User: The target is a putative site-specific DNA endonuclease, possibly just one domain of it, and the binder is a nanobody.

Target sequence: MKLETQWIVGFVEGTGCFHVSINPNLEARQSLLPEFSVVQHKKNVQILYALKTYFCCGVVQGDGNVMIYRVRNLNHLTKIIIPFFEKHLLKTKQRIAFQKFRTILLKMERKEYLTVEGFEKIKTLSKDLDANV

Starting nanobody: QVQLVESGGGLVQAGGSLRLSCAASESDLSFRTMGWFRQAPGPEREFVATIILRQGLTYYRNSVKGRFTISRDNAKNTVYLQMNNMKPEDTAVYYCAAGRGFYLNEASNYAYWGQGTQVTVSS

A model of the two together, with the target as the first chain:
């Protein structure tokens, strides 16, 4: 399946998620789990494999009726996912979510979590990211 | 702080039914995924069911598929687990779980948990 850019943008509007989980049992960088994901019914799983092929990163996983395309690697997020949506703009609440996600990941790329102030700022932004979904 | 509150547990005879509910005690946050896990005597919480709230996609442990149904109240961060044709092996403490990403059967991915409700299925 060959995907068009604007189709990917529209598809992510409805099924995509930009999220940063915080694991309170871990410290600093290890406690921060950024993720871009797309969820789909298993009968449409070919779309998720096409996304994986298109972005050349991530995994397709799931069981039963629910399948998820998932990107968690920080370099893949910052070098592939973020530049794609910087160029090909989301338009709804996903635009706002993406902008917040991008801010967090750029701070992570700059290793701002190595200071108390930087880590607390990232945590605050991660919680704020979830408030608008 | 957001807390999940389970209700509806209790004692039921084999073949019977129970309906569990799970609601956020307060929320200015929306969850994308909610689910149910259970713990019988033993070390690990066992996956039961998950729902992706916006899309309505559901996923079940094989041993409960066809007997249990997870559903949602679209107006609230509330989910239900309808448990039919219950068996003694369904006896456990049932925990509601929630998260803000898309999750399935891995308990470690869920950031929000309830205190649990006991379900006992007698022979």
């Amino acid at each position: 399946m060959k995907l068009e850019t604007q189709w990917i943008v529209g598809f992510v509007e409805g099924t995509g998620c930009f999220h940063v989980s915080i694991n309170p049992n871990l410290e600093a960088r290890q406690s921060l789990l950024p993720e871009f994901s797309v969820v789909q019914h298993k009968k449409n799983v070919q779309i998720l494999y096409a996304l994986k092929t298109y972005f050349c990163c991530g995994v397709v996983q799931g069981d039963g009726n629910v399948m998820i395309y998932r990107v968690r690697n920080l370099n893949h997020l910052t070098k592939i996912i973020i530049p794609f949506f910087e160029k090909h703009l989301l338009k709804t609440k996903q635009r706002i979510a993406f902008q917040k996600f991008r801010t967090i990941l750029l701070k992570m790329e700059r290793k701002e979590y190595l200071t108390v102030e930087g880590f607390e700022k990232i945590k605050t932004l991660s919680k704020d990211l979830d408030a608008n979904v | 702080q957001v807390q999940l509150v389970e209700s509806g547990g209790g004692l039921v005879q084999a073949g019977g039914s129970l309906r569990l509910s799970c609601a956020a005690s307060e929320s200015d946050l929306s969850f994308r995924t909610m689910g149910w896990f259970r713990q019988a005597p033993g070390p690990e919480r066992e996956f039961v069911a998950t729902i992706i709230l916006r899309q309505g996609l559901t996923y079940y442990r094989n041993s409960v598929k066809g007997r249990f149904t997870i559903s949602r109240d679209n107006a609230k961060n509330t989910v239900y687990l309808q448990m039919n044709n219950m068996k003694p092996e369904d006896t456990a403490v049932y925990y509601c779980a929630a998260g803000r990403g898309f999750y399935l059967n891995e308990a470690s991915n869920y950031a929000y948990w309830g205190q649990g409700t006991q379900v006992t299925v007698s022979s």

How does this design sit on the target?

Model: All structures and outcomes here come from computer prediction, with nothing measured in an experiment. Numbering runs sequentially along each chain, without an antibody scheme.

The binder's CDR3 lies across the target's strands. Its Phe102 nestles among target residues including Cys17, Val39 and Ile68, Tyr103 hydrogen-bonds to His19 and Ser21, and Arg100 forms a salt bridge with Asp130. In CDR2, Ile52, Leu57 and Tyr59 meet the target's Val39, Val66 and Asp63 respectively. In CDR1, Ser30 and Arg32 reach the target's terminal Val133.

User: What does N109R do in CDR3?

Model: It is expected to help, and this design becomes the incumbent, the best so far. The binder's Asn109 only grazed the target's Arg72. The longer arginine lies against Leu33 and forms a salt bridge with Glu35, although it nears Arg72's like charge. The binder's Glu106 also gains salt bridges to the target's Arg70 and Arg72, so the benefit may extend along the loop.

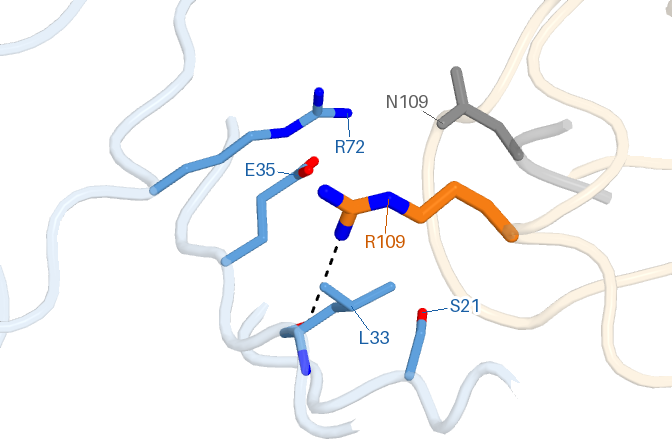
N109R beside target Leu33, Glu35 and Arg72, with the old side chain gray, the new one orange and target residues blue. The close-ups each come from a single predicted structure, whose polar contacts are dashed; the description keeps to bonds found in a majority of the models.

User: What about L57N with R109L?

Model: The predicted effect is negative, so the incumbent stays. In CDR2, Asn57 gains a hydrogen bond to the target's Asn65 backbone but lets go of His41. Leu109 still touches the target's Leu33, yet has no charge to pair with Glu35. Either mutation could be responsible.

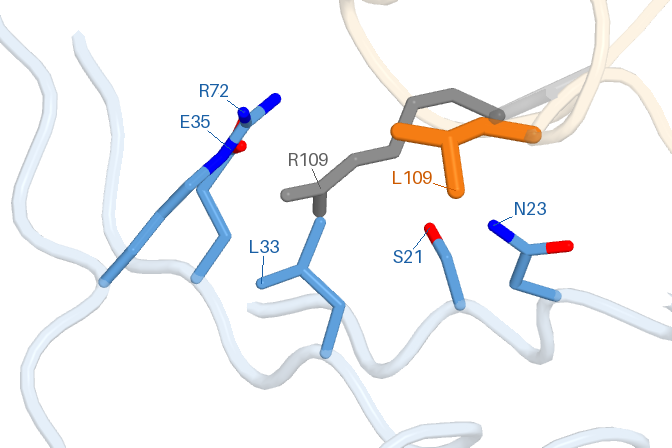
R109L with target Ser21, Asn23, Leu33, Glu35 and Arg72.

User: And L29M in CDR1?

Model: The score is essentially unchanged, and the mutation is not kept. The binder's Leu29 touched the target's Ala131, whereas methionine finds no lasting partner. That contact apparently matters little.

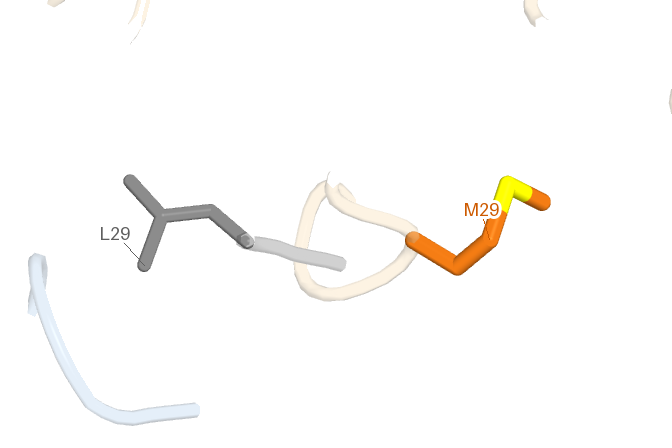
L29M, with the old binder overlaid on the new pose and no target residue near enough to draw.

User: How does a round with D28T and F102Y fare?

Model: The modelled interface improves greatly, and both mutations carry forward. Binder position 28, in CDR1, has no stable target contact before or after. Tyr102 keeps phenylalanine's contacts with the target's Cys17 and Val39 and its backbone hydrogen bond to Arg70. It leaves Ser37, Val38 and Ile68 but adds a hydrogen bond to the Thr15 backbone. The new hydroxyl is a tempting explanation, but this round cannot separate the mutations.

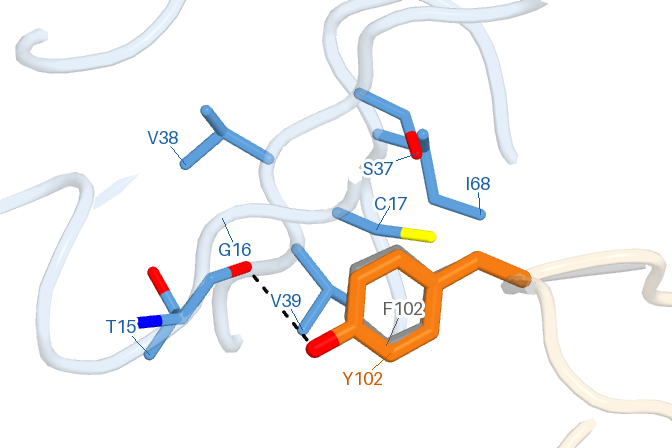
F102Y among target Thr15, Cys17, Ser37, Val39 and Ile68.

User: What happens with R32P, I52W, R100W and L104R?

Model: The design is far inferior by the score and is dropped. The model cannot place it reliably, so its contacts are unknown. Previously, the binder's Arg32 and Arg100 met the target's Val133, Ile52 met Val39, and Leu104 met Val66 and Ile68. Proline's rigidity, tryptophan's bulk or a charge on that hydrophobic patch could each be disruptive.

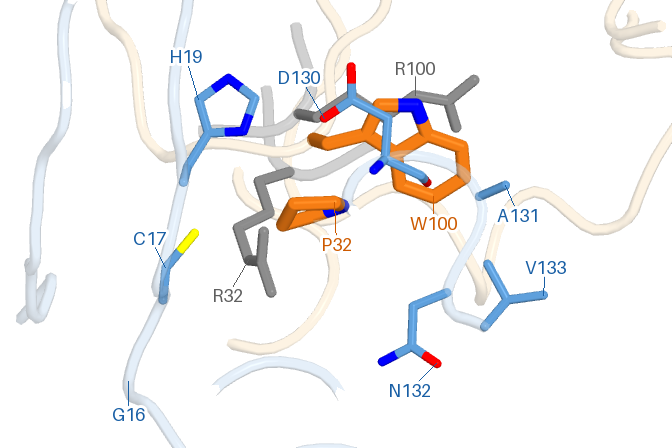
R100W and R32P near target Cys17, His19, Asp130 and Val133.

User: Suppose the mutations are R32K, L57I, R109L and Y110F.

Model: That set is expected to hurt, and the incumbent stands. Lys32 keeps the target's Cys17 but loses Val133. Ile57 adds contacts with the target's Gln40 and Asn65, while binder position 110 stays off the interface. Leu109 cannot make the hydrogen bond that arginine now makes to the target's Ser21, which may contribute.

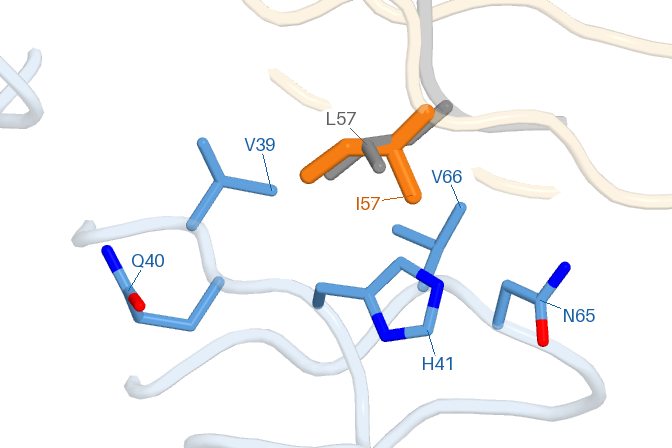
L57I beside target Gln40, His41, Asn65 and Val66.

User: What comes of S30T, R32L, L57Y and Y102A?

Model: The modelled interface deteriorates sharply, so none is kept. Thr30 and Leu32 both lose the target's Val133, while Tyr57 spreads onto Val39 and Gln40. Ala102 retains the backbone bond to the target's Arg70 and touches Ile68, but abandons Thr15, Cys17 and Val39. Removing the ring probably leaves a central gap, though the other mutations may share the blame.

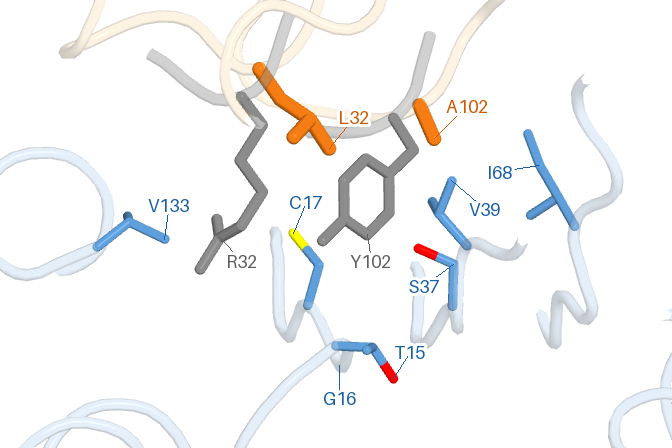
Y102A and R32L with target Thr15, Cys17, Val39, Ile68 and Val133.

User: And Y59E together with S108T?

Model: The predicted effect is neutral, leaving the incumbent in place. Unlike tyrosine, Glu59 does not rest against the target's Asp63, and it hydrogen-bonds to the backbone of Asn65 and Val66. The binder's Lys65 loses its salt bridge to Asp63, so gains and losses may cancel. In CDR3, Thr108 skims the target's Asn23 just as serine did.

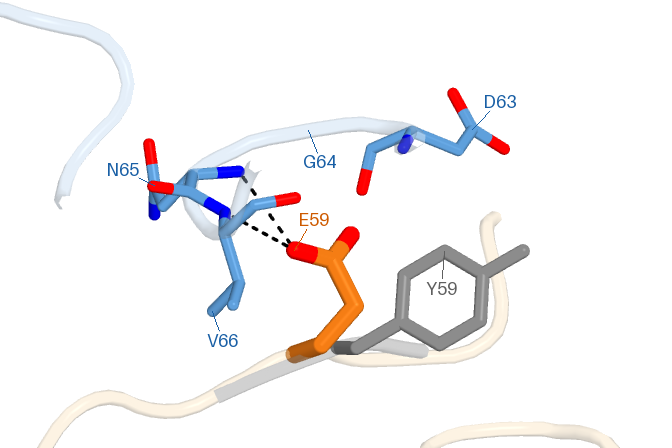
Y59E next to target Asp63, Gly64, Asn65 and Val66.

User: How about R32K, S108D, R109L and Y110F?

Model: This design is inferior by the score and is set aside. Asp108 makes fuller contact with the target's Asn23, and Phe110 remains out of contact. Again, Lys32 loses the target's Val133 and Leu109 loses the bond to Ser21. The mutations shared with round six are natural suspects, but none is isolated.

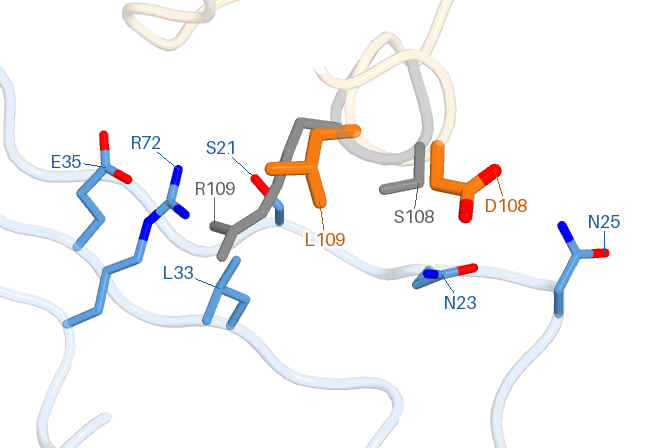
R109L and S108D near target Ser21, Asn23, Leu33 and Arg72.

User: What do S30N, R32K, G99S and Y110F do?

Model: Their predicted effect is positive, and all four enter the incumbent. Asn30 settles against the target's Val133, which serine only brushed, while Lys32 leaves it and keeps Cys17. In CDR3, Ser99 gains a light touch on the target's His19, Phe110 still has no partner, and Arg100 gains a hydrogen bond to the Asp130 backbone.

No single mutation earns the credit. However, R32K and Y110F are evidently tolerable here, which shifts suspicion for rounds six and nine toward R109L.

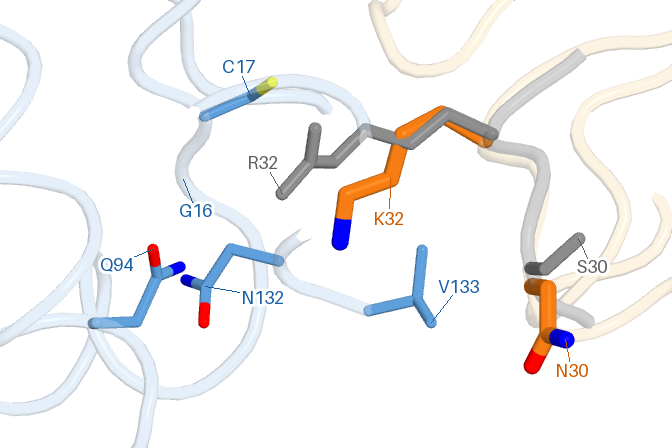
R32K and S30N with target Gly16, Cys17, Asn132 and Val133.

User: What if Y102F restores the original ring?

Model: The modelled interface is about as good as before, and Tyr102 stays. Phenylalanine covers the same target residues, Thr15, Gly16, Cys17 and Val39, and adds Ser37. The incumbent's tyrosine already lacks its hydrogen bond to Thr15. The hydroxyl therefore seems dispensable in this background, which cautions against crediting it for round four.

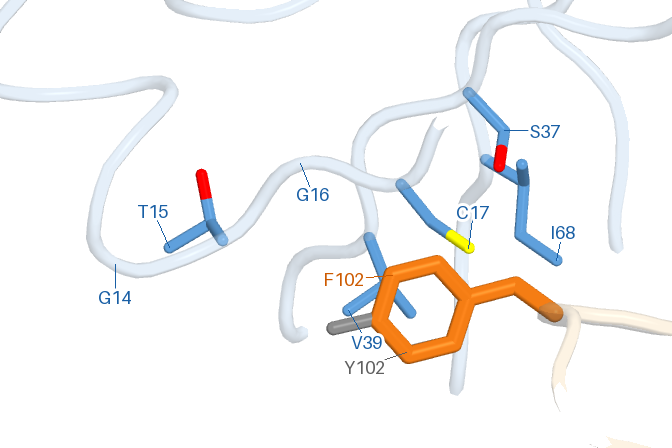
Y102F among target Thr15, Gly16, Cys17, Ser37 and Val39.

User: And S108V?

Model: It is expected to make no real difference and is not adopted. Valine sits more snugly against the target's Asn23 than serine did, while the hydrogen bond to the target's Ser21 passes from the binder's Arg109 to Tyr103. Position 108 looks tolerant.

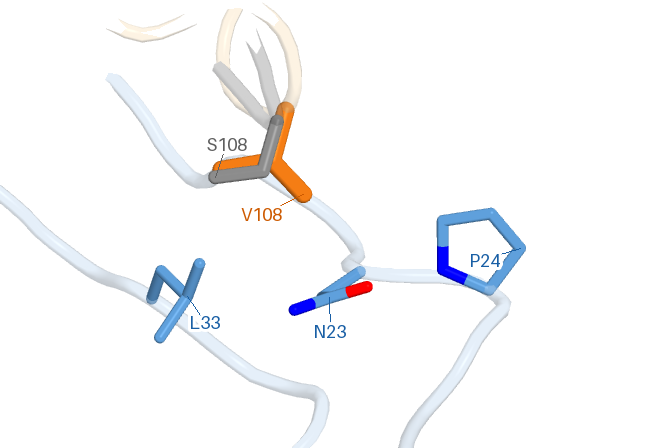
S108V beside target Asn23, Pro24 and Leu33.

User: What is the outcome of R100Y with G101Y?

Model: The predicted effect is strongly negative, and both are discarded. Tyr100 still touches the target's Asp130 but loses arginine's bond to its backbone and the contact with Val133. Tyr101 presses against the target's Cys17 and His19, which glycine only skimmed, and hydrogen-bonds to Asp130. Adjacent rings may crowd the loop, though their separate effects are unclear.

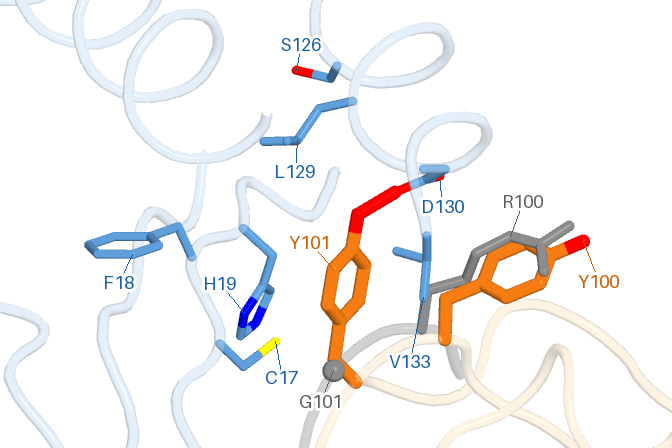
G101Y and R100Y near target Cys17, His19, Asp130 and Val133.

User: Does Y59I change anything?

Model: It is level with the incumbent by the score, so Tyr59 remains. Isoleucine touches the target's Asp63 and Val66 just as tyrosine does, suggesting that this CDR2 position needs no aromatic ring.

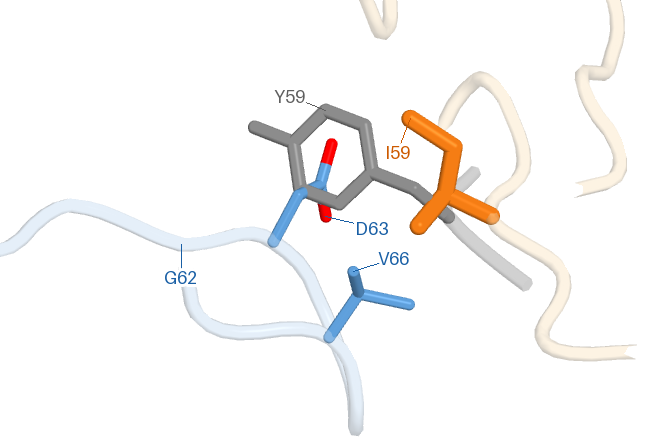
Y59I with target Gly62, Asp63 and Val66.

User: What about R100N and R109K?

Model: The modelled interface deteriorates, and both arginines stay. Asn100 preserves the bond to the target's Asp130 backbone but no longer reaches Val133. Lys109 remains positive and near the target's Arg72, yet loses the hydrogen bonds to Ser21 and the Leu33 backbone. Arginine's branched tip can donate in several directions, so charge alone may not suffice, though R100N could also explain the decline.

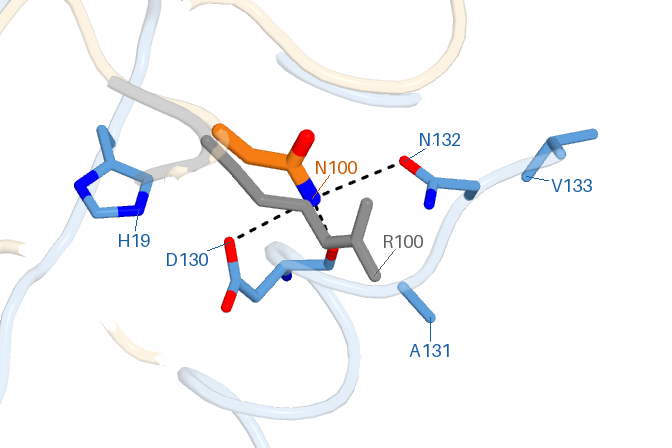
R100N beside target His19, Asp130 and Val133.

User: How do Y59V, R100K, Y102N and Y103E fare?

Model: They are expected to hurt and are not retained. Val59 keeps tyrosine's contacts, while Lys100 loses the bond to the target's Asp130 backbone. Asn102 hydrogen-bonds to the target's Ser37 but gives up Thr15, Gly16, Cys17 and the Arg70 bond. Glu103 loses the target's His19 and puts a negative charge near Glu35. Lost ring contacts and repulsion are both plausible causes.

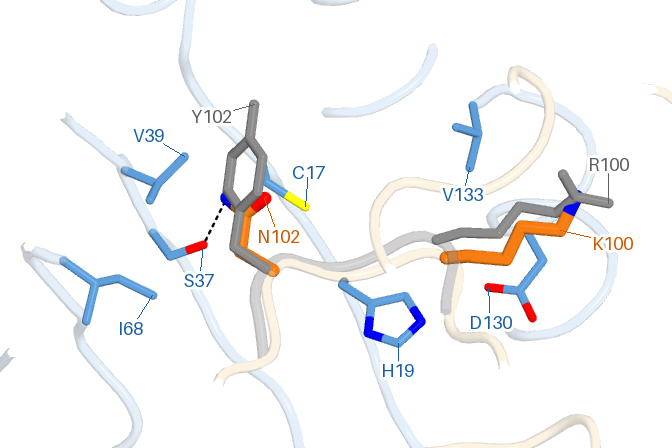
Y102N and R100K with target Cys17, Ser37, Val39, Asp130 and Val133.

User: And N30S, L57I, S99A and R109L?

Model: The result is inferior by the score, so the incumbent holds. Ser30 still meets the target's Val133, Ile57 again adds Gln40 and Asn65, and Ala99 loses the faint His19 contact. Leu109 touches the target's Leu33 but forfeits arginine's hydrogen bonds. Every design with R109L has fallen behind, although always with other mutations present.

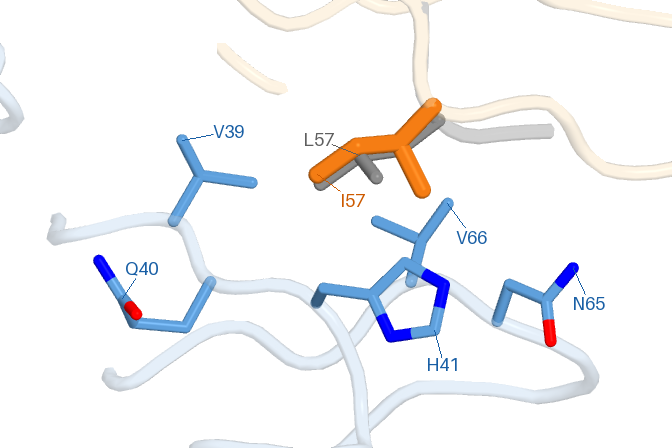
L57I near target Val39, Gln40, His41, Asn65 and Val66.

User: What does G101Y do alone?

Model: The modelled interface deteriorates greatly, and Gly101 stays. Tyrosine again lies against the target's Cys17 and His19 and hydrogen-bonds to Asp130. Meanwhile, the binder's Asn30 loses Val133, Tyr59 loses Val66 and Tyr102 loses Gly16, just as in round thirteen. This mutation could thus account for that decline without R100Y. The loop probably needs glycine's small size or flexibility to seat its neighbours.

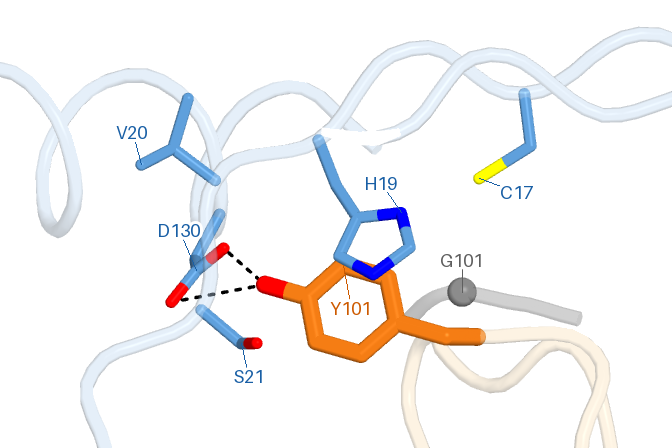
G101Y with target Cys17, His19, Ser21 and Asp130.

User: Which design comes out best overall?

Model: The incumbent from round ten, carrying D28T, S30N, R32K, G99S, F102Y, N109R and Y110F. It is far superior to the start by the score, and its interface is predicted with confidence.

Its sequence: QVQLVESGGGLVQAGGSLRLSCAASESTLNFKTMGWFRQAPGPEREFVATIILRQGLTYYRNSVKGRFTISRDNAKNTVYLQMNNMKPEDTAVYYCAASRGYYLNEASRFAYWGQGTQVTVSS

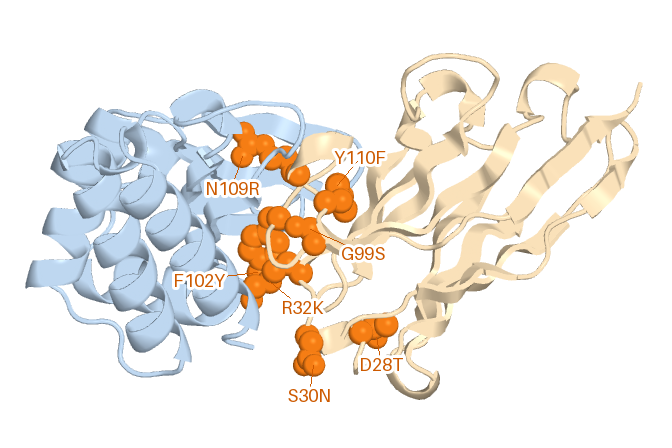
The whole final complex, target pale blue and binder pale orange, with side chains that differ from the start as orange spheres.

User: So what does this target want from a binder?

Model: The predictions favor an interface centred on CDR3. Binder position 102 suits an aromatic ring, tyrosine or phenylalanine, over the target's Thr15, Gly16, Cys17 and Val39, with glycine beside it at 101. Arginine is favored at 109, near the target's Ser21, Leu33 and Glu35.

With less direct evidence, they favor keeping the binder's Arg100 against the target's Asp130 and Val133, Tyr103 against His19, and Glu106 paired with Arg72. Hydrophobic Ile52, Leu57 and Leu104 cover the target's Val39, Val66 and Ile68, while Asn30 and Lys32 meet Val133 and Cys17. Binder positions 29, 59 and 108 appear more forgiving.

The clearest thing to avoid is a bulky ring at 101, however many contacts it adds. From combined mutations, the predictions also caution against a small residue at 102, leucine at 109, and a negative charge at 103 facing the target's Glu35.